Mutating an antibody Fv against a Streptomyces NIPSNAP family protein

The target, a NIPSNAP family protein from Streptomyces sp. TS71-3, possibly a single domain (residues unprefixed): MRMITCVVQYVIDPAKIESFERFGHRWMELVDRHGGTHHGYFLPSEGASDRALALFSFPSLAAYEEYRALFGRDPEFIEADRIRDESGCVLRYERTFMRPLLPDRP

The starting Fv (heavy chain H:, light chain L:, each numbered sequentially): VH: EVKLLESGGGLVKPGGSLKLSCTASGITLKNKWLSWVRQIPEKRLEWVASITRTSIKSYPDSVAGRFTISRDNVRNILYLQMSSLRSEDTALYYCARGALLGYWGQGTLVTVSS VL: DIVMTQAAFSNPVTLGTSASISCRSTKSLLYYDDLYLLYWYLQKPGQSPQLLIYQLYNRLSGVPNRFSSSGSGTDFTLRISRVEAEDVGVYYCAQLGYYSDTFGGGTKLEIK

The two are predicted to dock like this:
């Protein structure tokens, strides 16, 4: 078993940043409740107004598969998806899975 | 090794009741998606109950009001309480774990007959 | 209610050749972008069903890569390349949704 980090790069509609923030807050809760560790959403500050990043990790591929299995089935996940879908706050996204390389802690 | 074992099946008369159990080894059932699926003698599979990770229960119209899914997190047991049984409820009853229905038991046979 | 329809038998195949199993749904199974709520199970003789493929494209860990699934909307196909004797059994498609799960009638894979 090997830890896996999911990196999601978003292109968002800046006019709908408040909806994107609600989506992110909801999704951070879901990941934490369903076997993952969410490292946060990173929103536009300076520079491009339409790019955001989310990172979260699972202790194994099996844990990720259990989490993924809830998409389209679990009512809490469906409600979180409705925030995104009804507002149109996400224009596109790309999901990449990476092996984490983390600093040793002093 | 993950193993699910159903029990509690048997012969019952129409209108009767039966409680099925599913025990698990190698996995915990707490906070997991769990389901009951039956297989009618002609090999058709039919979902009959689900309980979500947060204990939301669902049933098809064919058994709604007659069947109740529940779990005992302390004892690690999934239950199916069946009442008002009909001949069309005759089937092999499987428990399944996960929202993908990825782990299945061997099934317990329920026969509803006069 | 989403009805899943399969033929009861596949076209018979010779060991080592390819097989295809078709499945149709009465409603689109597309949930979000490329996420299809379509699942494939195999029931070998005398065994419980086993999951092969979830959400249309994803093979479960341990399932050989000779199994693949494709489709769109309401029409789906499971393809088995280089069929082996142990692939014999009944293949079920399913949709697993929020408040209803439904299975196809099953397709028996036949070997010549």

All structures and changes in binding described here come from prediction, not measurement.

1. Q: What do H:Leu100Met and L:Tyr32Ser do to the starting design? A: The pair is predicted to be beneficial and becomes the working design. In CDR-H3, methionine rests on Ala69 as leucine did. In CDR-L1, tyrosine hydrogen-bonded to Arg84 and lay against Arg84, Asp85 and Tyr93, whereas serine only grazes Arg84. These contacts do not explain the gain.

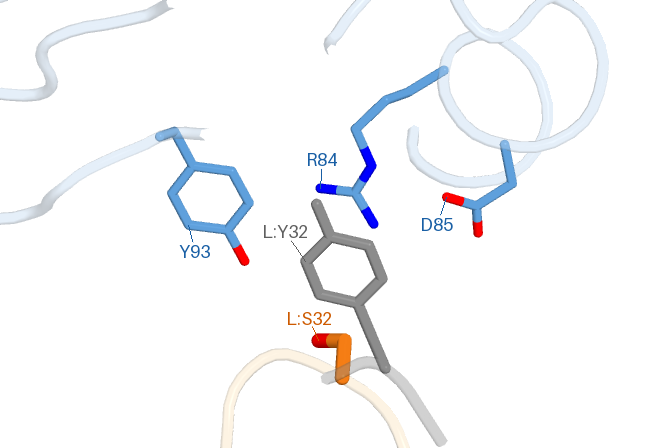
L:Tyr32Ser near Arg84, Asp85 and Tyr93, with the old side chain gray, the new one orange and target residues blue. These views use one predicted model apiece and draw its polar contacts as dashes; the text follows the consensus of the predictions, so the two can differ.

2. Q: How do H:Leu101Val and L:Gln55Asn fare? A: They are predicted to impair binding and are dropped. H:Leu101 had no stable contact, and valine only brushes Arg73. In CDR-L2, L:Gln55 hydrogen-bonded to the backbone of Arg68; asparagine, one carbon shorter, loses that bond, probably for lack of reach.

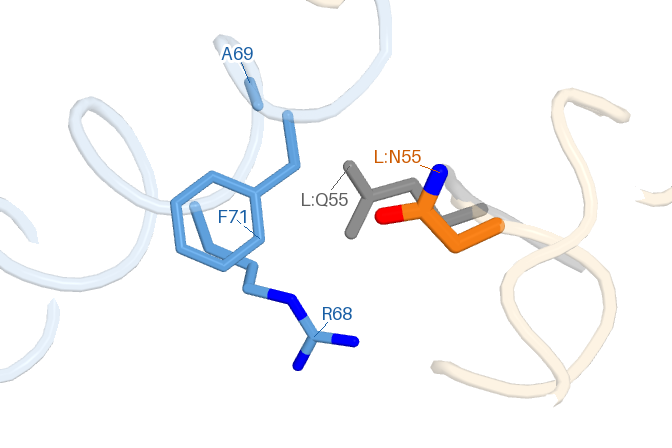
L:Gln55Asn beside Arg68, Ala69 and Phe71.

3. Q: What about L:Tyr54Trp with L:Tyr99His? A: The modelled interaction gets stronger, and both join the working design. The framework tryptophan gives up tyrosine's hydrogen bond to Glu65 but lies across both Glu65 and Arg68, so broader coverage of this helix may be what helps. Neither residue at L:99 holds a contact. Elsewhere, L:Tyr31 reaches Ile78, and a backbone hydrogen bond to Arg73 passes from L:Gly97 to L:Leu96.

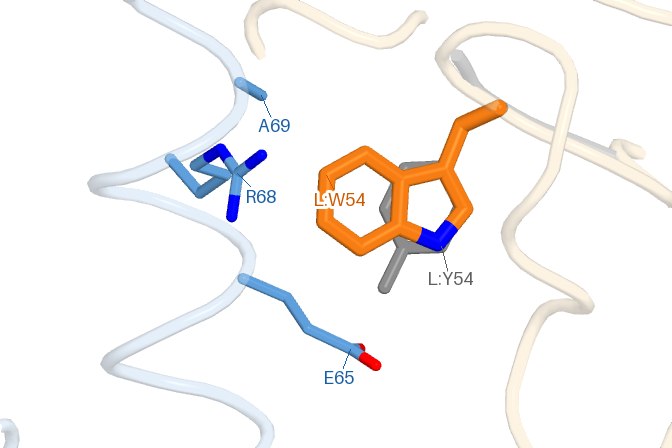
L:Tyr54Trp beside Glu65, Arg68 and Ala69.

4. Q: What follows from L:Leu96Ala and L:Tyr98Phe in CDR-L3? A: This mutant comes out behind in the prediction and is set aside. Alanine still touches Arg73 but lacks leucine's backbone hydrogen bond to it. Phenylalanine keeps Ile78 while losing Pro75 and a backbone bond to Gly72, and the H:Lys32 salt bridge to Glu66 also goes. Losing backbone bonds suggests a shift of the loop itself.

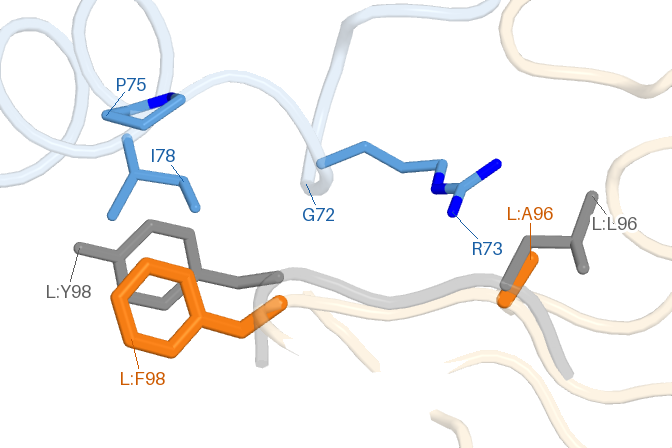
L:Tyr98Phe and L:Leu96Ala beside Gly72, Arg73, Pro75 and Ile78.

5. Q: And H:Arg53His with H:Ala99Glu? A: These are predicted to be very harmful and are rejected. In CDR-H2, histidine stays against His34 without arginine's hydrogen bond. Glutamate keeps alanine's contacts with Ala69, Leu70 and Arg73, but putting a charge against the first two, both nonpolar, is plausibly costly. H:Ile56 also leaves Pro75, and L:Leu96 loses its bond to Arg73.

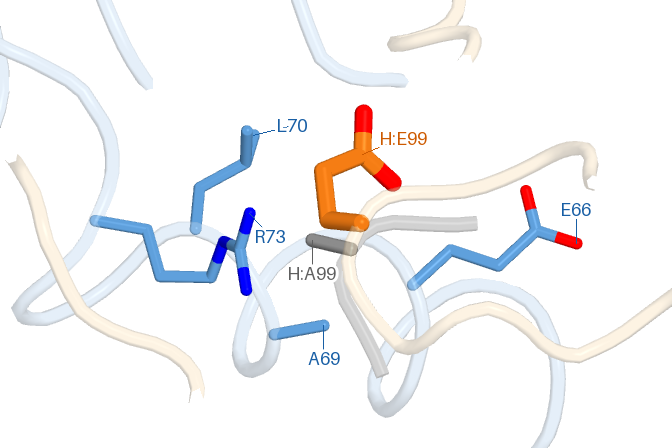
H:Ala99Glu beside Glu66, Ala69, Leu70 and Arg73.

6. Q: What happens with H:Arg97Gln, L:Tyr31His, L:Leu37Trp and L:Asp101Leu? A: Predicted binding falls sharply, so none is kept. No reliable complex emerges, leaving only the old contacts to interpret. H:Arg97 formed a salt bridge with Glu66, and L:Asp101 with Arg73; neutral replacements can form neither. L:Tyr31 hydrogen-bonded to Asp81 and, like L:Leu37, lay against Gly72.

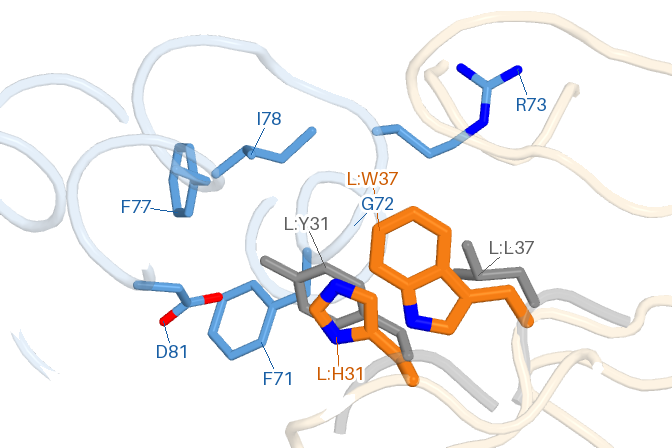
L:Tyr31His and L:Leu37Trp laid onto the earlier design's pose, near Gly72, Ile78 and Asp81.

7. Q: How does the Fv respond to H:Trp33Val and L:Leu37Ser? A: The pair is predicted to be strongly deleterious and is discarded. Again the binding arrangement is uncertain. The CDR-H1 tryptophan covered Arg73 and Asp74, and the leucine covered Gly72, so shrinking both may leave this target loop poorly supported.

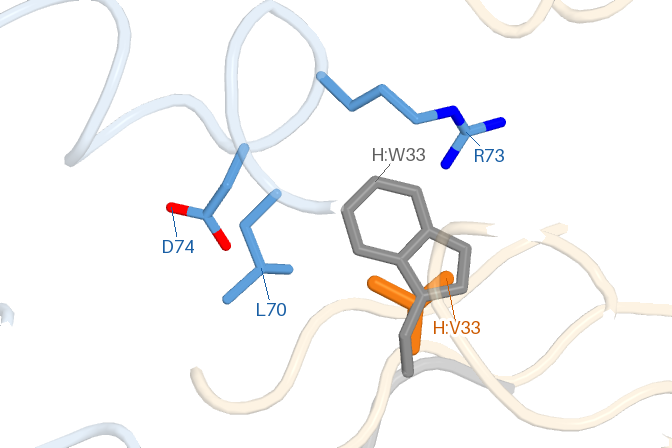
H:Trp33Val laid onto the earlier design's pose, near Leu70, Arg73 and Asp74.

8. Q: What do L:Leu37Gly and L:Leu96Tyr bring? A: They come out far behind in the prediction, and the working design stands. The Fv cannot be placed with confidence. Glycine removes the side chain that met Gly72, while tyrosine may be too bulky where leucine fitted against Arg73.

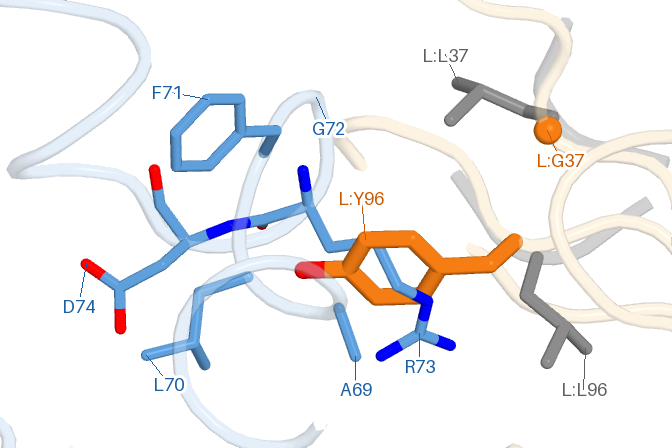
L:Leu96Tyr and L:Leu37Gly laid onto the earlier design's pose, near Gly72 and Arg73.

9. Q: What is the effect of H:Trp33Leu, L:Asp33Gln, L:Leu60Thr and L:Tyr98Phe? A: The set is predicted to be roughly neutral and is not adopted. H:Leu33 keeps Arg73 but loses Asp74, glutamine touches Tyr93 without aspartate's hydrogen bond, and L:60 remains out of contact. Phenylalanine loses the Gly72 bond but this time holds both Pro75 and Ile78. H:Arg53 leaves His34, perhaps offset by H:Thr52 meeting Pro75 and L:Trp54 meeting Ala69.

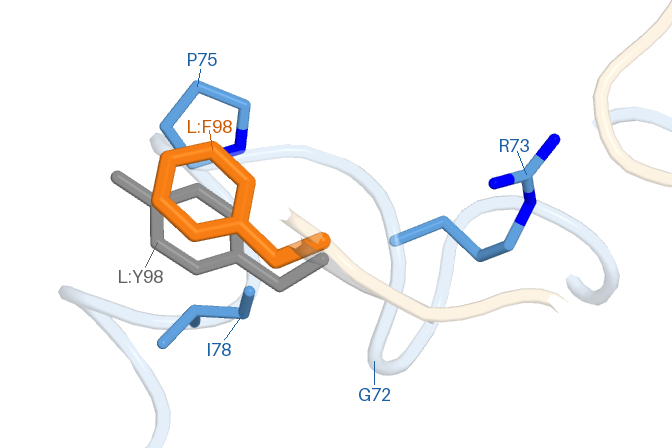
L:Tyr98Phe beside Gly72, Arg73, Pro75 and Ile78.

10. Q: Where do L:Tyr31Leu, L:Leu35Phe, L:Leu37Thr and L:Tyr98Glu lead? A: The modelled interaction gets weaker, and the mutant is dropped. L:Leu31 retains Gly72 but loses Ile78 and Asp81, having no hydroxyl to offer the latter. L:Phe35 meets Phe71 as leucine did, but threonine loses Gly72. Glutamate keeps Ile78 and the backbone bond to Gly72, yet leaves Pro75. Thinner cover over this stretch is a likely cause.

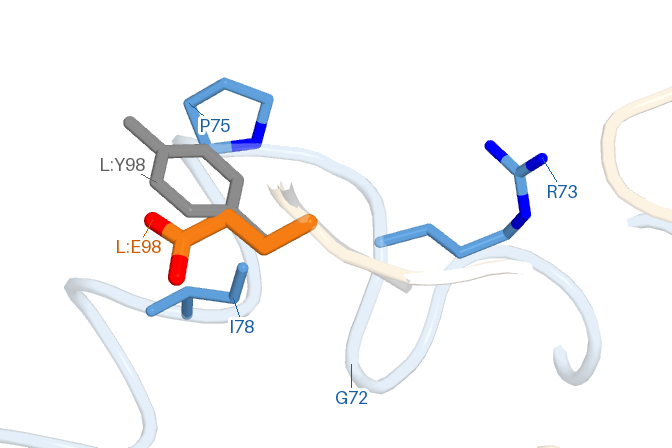
L:Tyr98Glu beside Gly72, Arg73, Pro75 and Ile78.

11. Q: What of L:Tyr31Phe, L:Tyr39Arg, L:Leu60Ile and L:Gly97Arg? A: They are predicted to impair binding severely and are not retained. No trustworthy arrangement is found. L:Tyr39 and L:Gly97 both skimmed Arg73, so arginines there could crowd and repel it. Phenylalanine lacks the hydroxyl for bonding to Asp81, while L:Leu60 had no contact to lose.

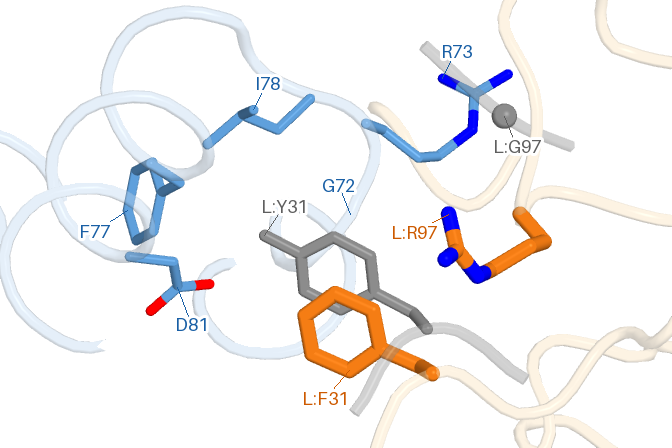
L:Tyr31Phe and L:Gly97Arg laid onto the earlier design's pose, near Gly72, Arg73 and Asp81.

12. Q: How do L:Leu35Phe and L:Gly97Leu compare with the working design? A: They are predicted to be harmful, so it stays. Phenylalanine adds Arg68 to the existing Phe71 contact, and L:Leu97 makes a backbone hydrogen bond to Arg73, although L:Tyr31 loses Ile78. The contacts offer no clear explanation; replacing a flexible glycine may strain CDR-L3.

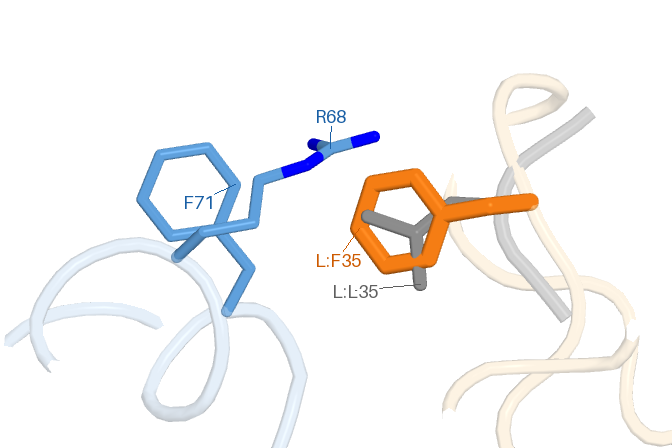
L:Leu35Phe beside Arg68 and Phe71.

13. Q: What comes of H:Lys32Pro and L:Leu37Phe? A: Predicted binding weakens, and both are left behind. Proline removes lysine's salt bridge to Glu66. Phenylalanine still meets Gly72, but L:Tyr31 no longer nestles against Ile78 and Asp81, perhaps nudged by the larger ring. H:Arg53 loses its bond to His34, while L:Gly97 gains one to Arg73.

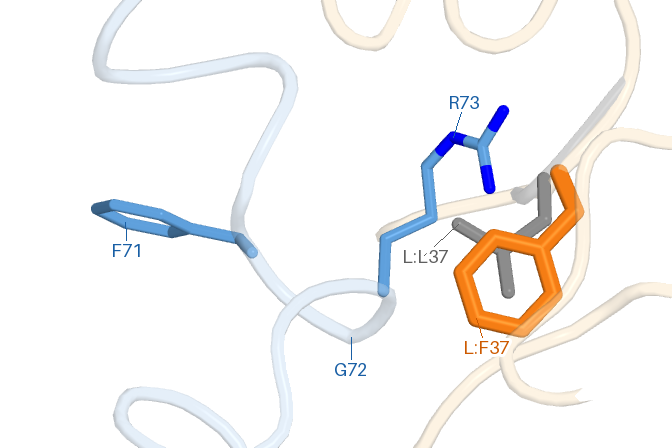
L:Leu37Phe beside Phe71, Gly72 and Arg73.

14. Q: And H:Thr52Phe with L:Asp33Lys? A: The prediction is essentially unchanged, as is the working design. Phenylalanine settles on Pro75, which threonine only grazed, but H:Ile56 loses that contact. H:Arg53 trades His34 for Glu76 and a salt bridge to Asp74. Lysine gives up aspartate's hydrogen bond to Tyr93. Gains and losses appear to cancel.

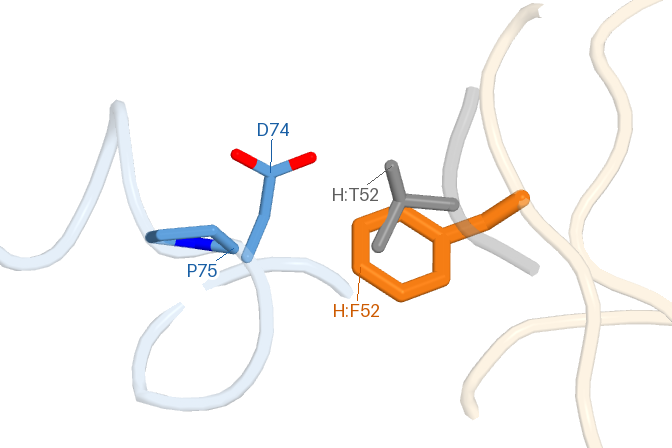
H:Thr52Phe beside Asp74 and Pro75.

15. Q: What do L:Tyr39Trp and L:Leu96Trp do? A: They are predicted to be highly deleterious and are rejected. Both rings lie against Arg73, which L:Tyr39 had only skimmed, and leucine's backbone bond to it disappears. Tryptophan often stacks well on arginine, but two here may overfill the space.

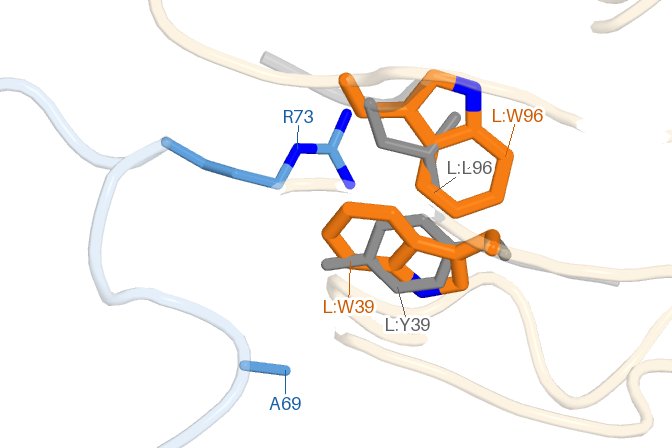
L:Leu96Trp and L:Tyr39Trp beside Ala69 and Arg73.

16. Q: How does CDR-L1 take L:Ser32Ala, L:Asp33Met, L:Leu35Tyr and L:Leu37Trp? A: The modelled interaction gets much weaker, and none is carried forward. Alanine only brushes Arg84 and Asp85, methionine swaps the Tyr93 hydrogen bond for contact with Val90 and Tyr93, and tyrosine keeps Phe71. L:Asp34 and L:Gln55 gain bonds to Tyr93 and Arg68, respectively. However, tryptophan scarcely meets Gly72 and L:Tyr31 loses Ile78. Poor fit at L:37 is one candidate, since every mutant lacking that leucine has fallen behind.

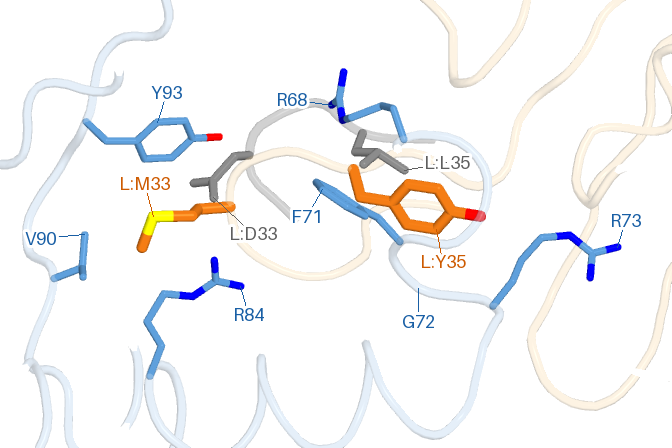
L:Leu35Tyr and L:Asp33Met near Phe71, Val90 and Tyr93.

17. Q: What results from H:Trp33Lys and L:Tyr31His? A: The pair is predicted to impair binding greatly and is dropped. Lysine loses Asp74 and puts a positive charge beside Arg73, probably repelling it. Histidine keeps Gly72 and the hydrogen bond to Asp81 but loses tyrosine's packing against Ile78 and Asp81, suggesting that ring coverage also matters.

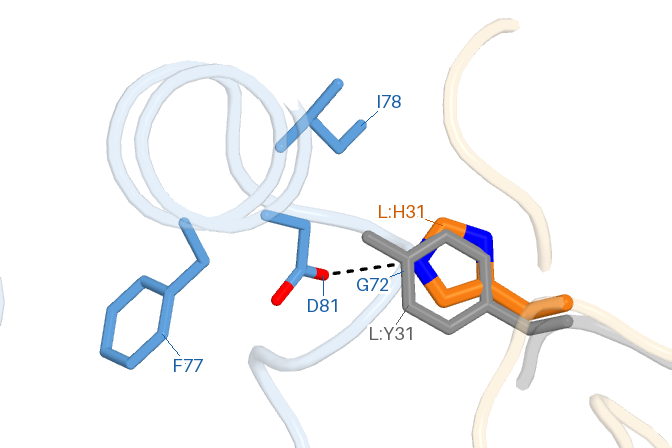
L:Tyr31His beside Gly72, Phe77, Ile78 and Asp81.

18. Q: What about H:Lys30Ser, H:Trp33Phe, H:Ser50Trp and L:Asp33Trp? A: Together they are predicted to be helpful, and all enter the working design. H:30 remains out of contact, H:Phe33 keeps Arg73 and exchanges Asp74 for Leu70, and H:Trp50 newly reaches Pro75. Where aspartate bonded only to Tyr93, L:Trp33 spreads over Arg84 and Val90 through Tyr93 and hydrogen-bonds to Asp85. L:Ser32 now bonds to Arg84 and Asp85, though H:Arg53 loses its His34 bond. The wider interface plausibly explains the gain, but no single mutation can be credited.

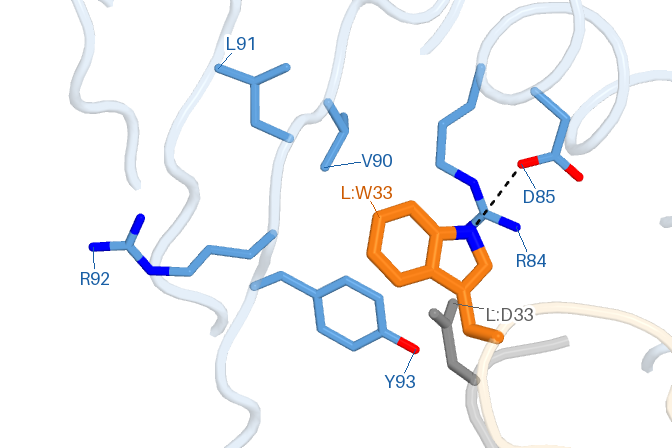
L:Asp33Trp beside Arg84, Asp85, Val90, Leu91, Arg92 and Tyr93.

Mutant 18, which also carries the mutations of mutants 1 and 3, is the best overall, with a confidently modelled interface and far better predicted binding than the start: VH: EVKLLESGGGLVKPGGSLKLSCTASGITLSNKFLSWVRQIPEKRLEWVAWITRTSIKSYPDSVAGRFTISRDNVRNILYLQMSSLRSEDTALYYCARGAMLGYWGQGTLVTVSS VL: DIVMTQAAFSNPVTLGTSASISCRSTKSLLYSWDLYLLYWYLQKPGQSPQLLIWQLYNRLSGVPNRFSSSGSGTDFTLRISRVEAEDVGVYYCAQLGYHSDTFGGGTKLEIK

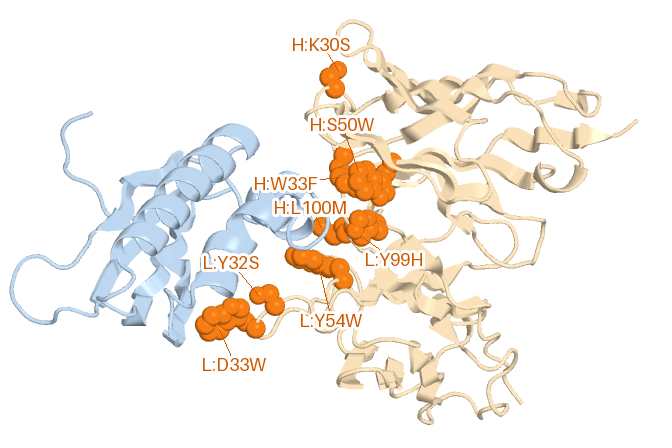
The final complex, with the target pale blue, the binder pale orange and side chains that differ from the start as orange spheres.

What does this target want? Mutations were always combined, so preferences at single positions are inferences. The predictions favor enclosing the Phe71 to Asp74 loop with leucines at L:35, L:37 and L:96 and a hydrophobic residue at H:33, preferably aromatic, while keeping H:Ala99 and L:Gly97 small. They favor complementary charges, with L:Asp101 facing Arg73 and both H:Lys32 and H:Arg97 facing Glu66, along with hydrogen bonds from L:Tyr31 to Asp81 and from L:Gln55 to Arg68.

Large rings are favored around this core: L:Trp54 on Glu65 and Arg68, H:Trp50 and L:Tyr98 on Pro75, and L:Trp33 on Arg84 and Val90 through Tyr93, with a small L:Ser32 beside it. The predictions argue against positive charge or extra bulk around Arg73, acid against Ala69 and Leu70, and replacing L:Tyr31 or L:Leu37.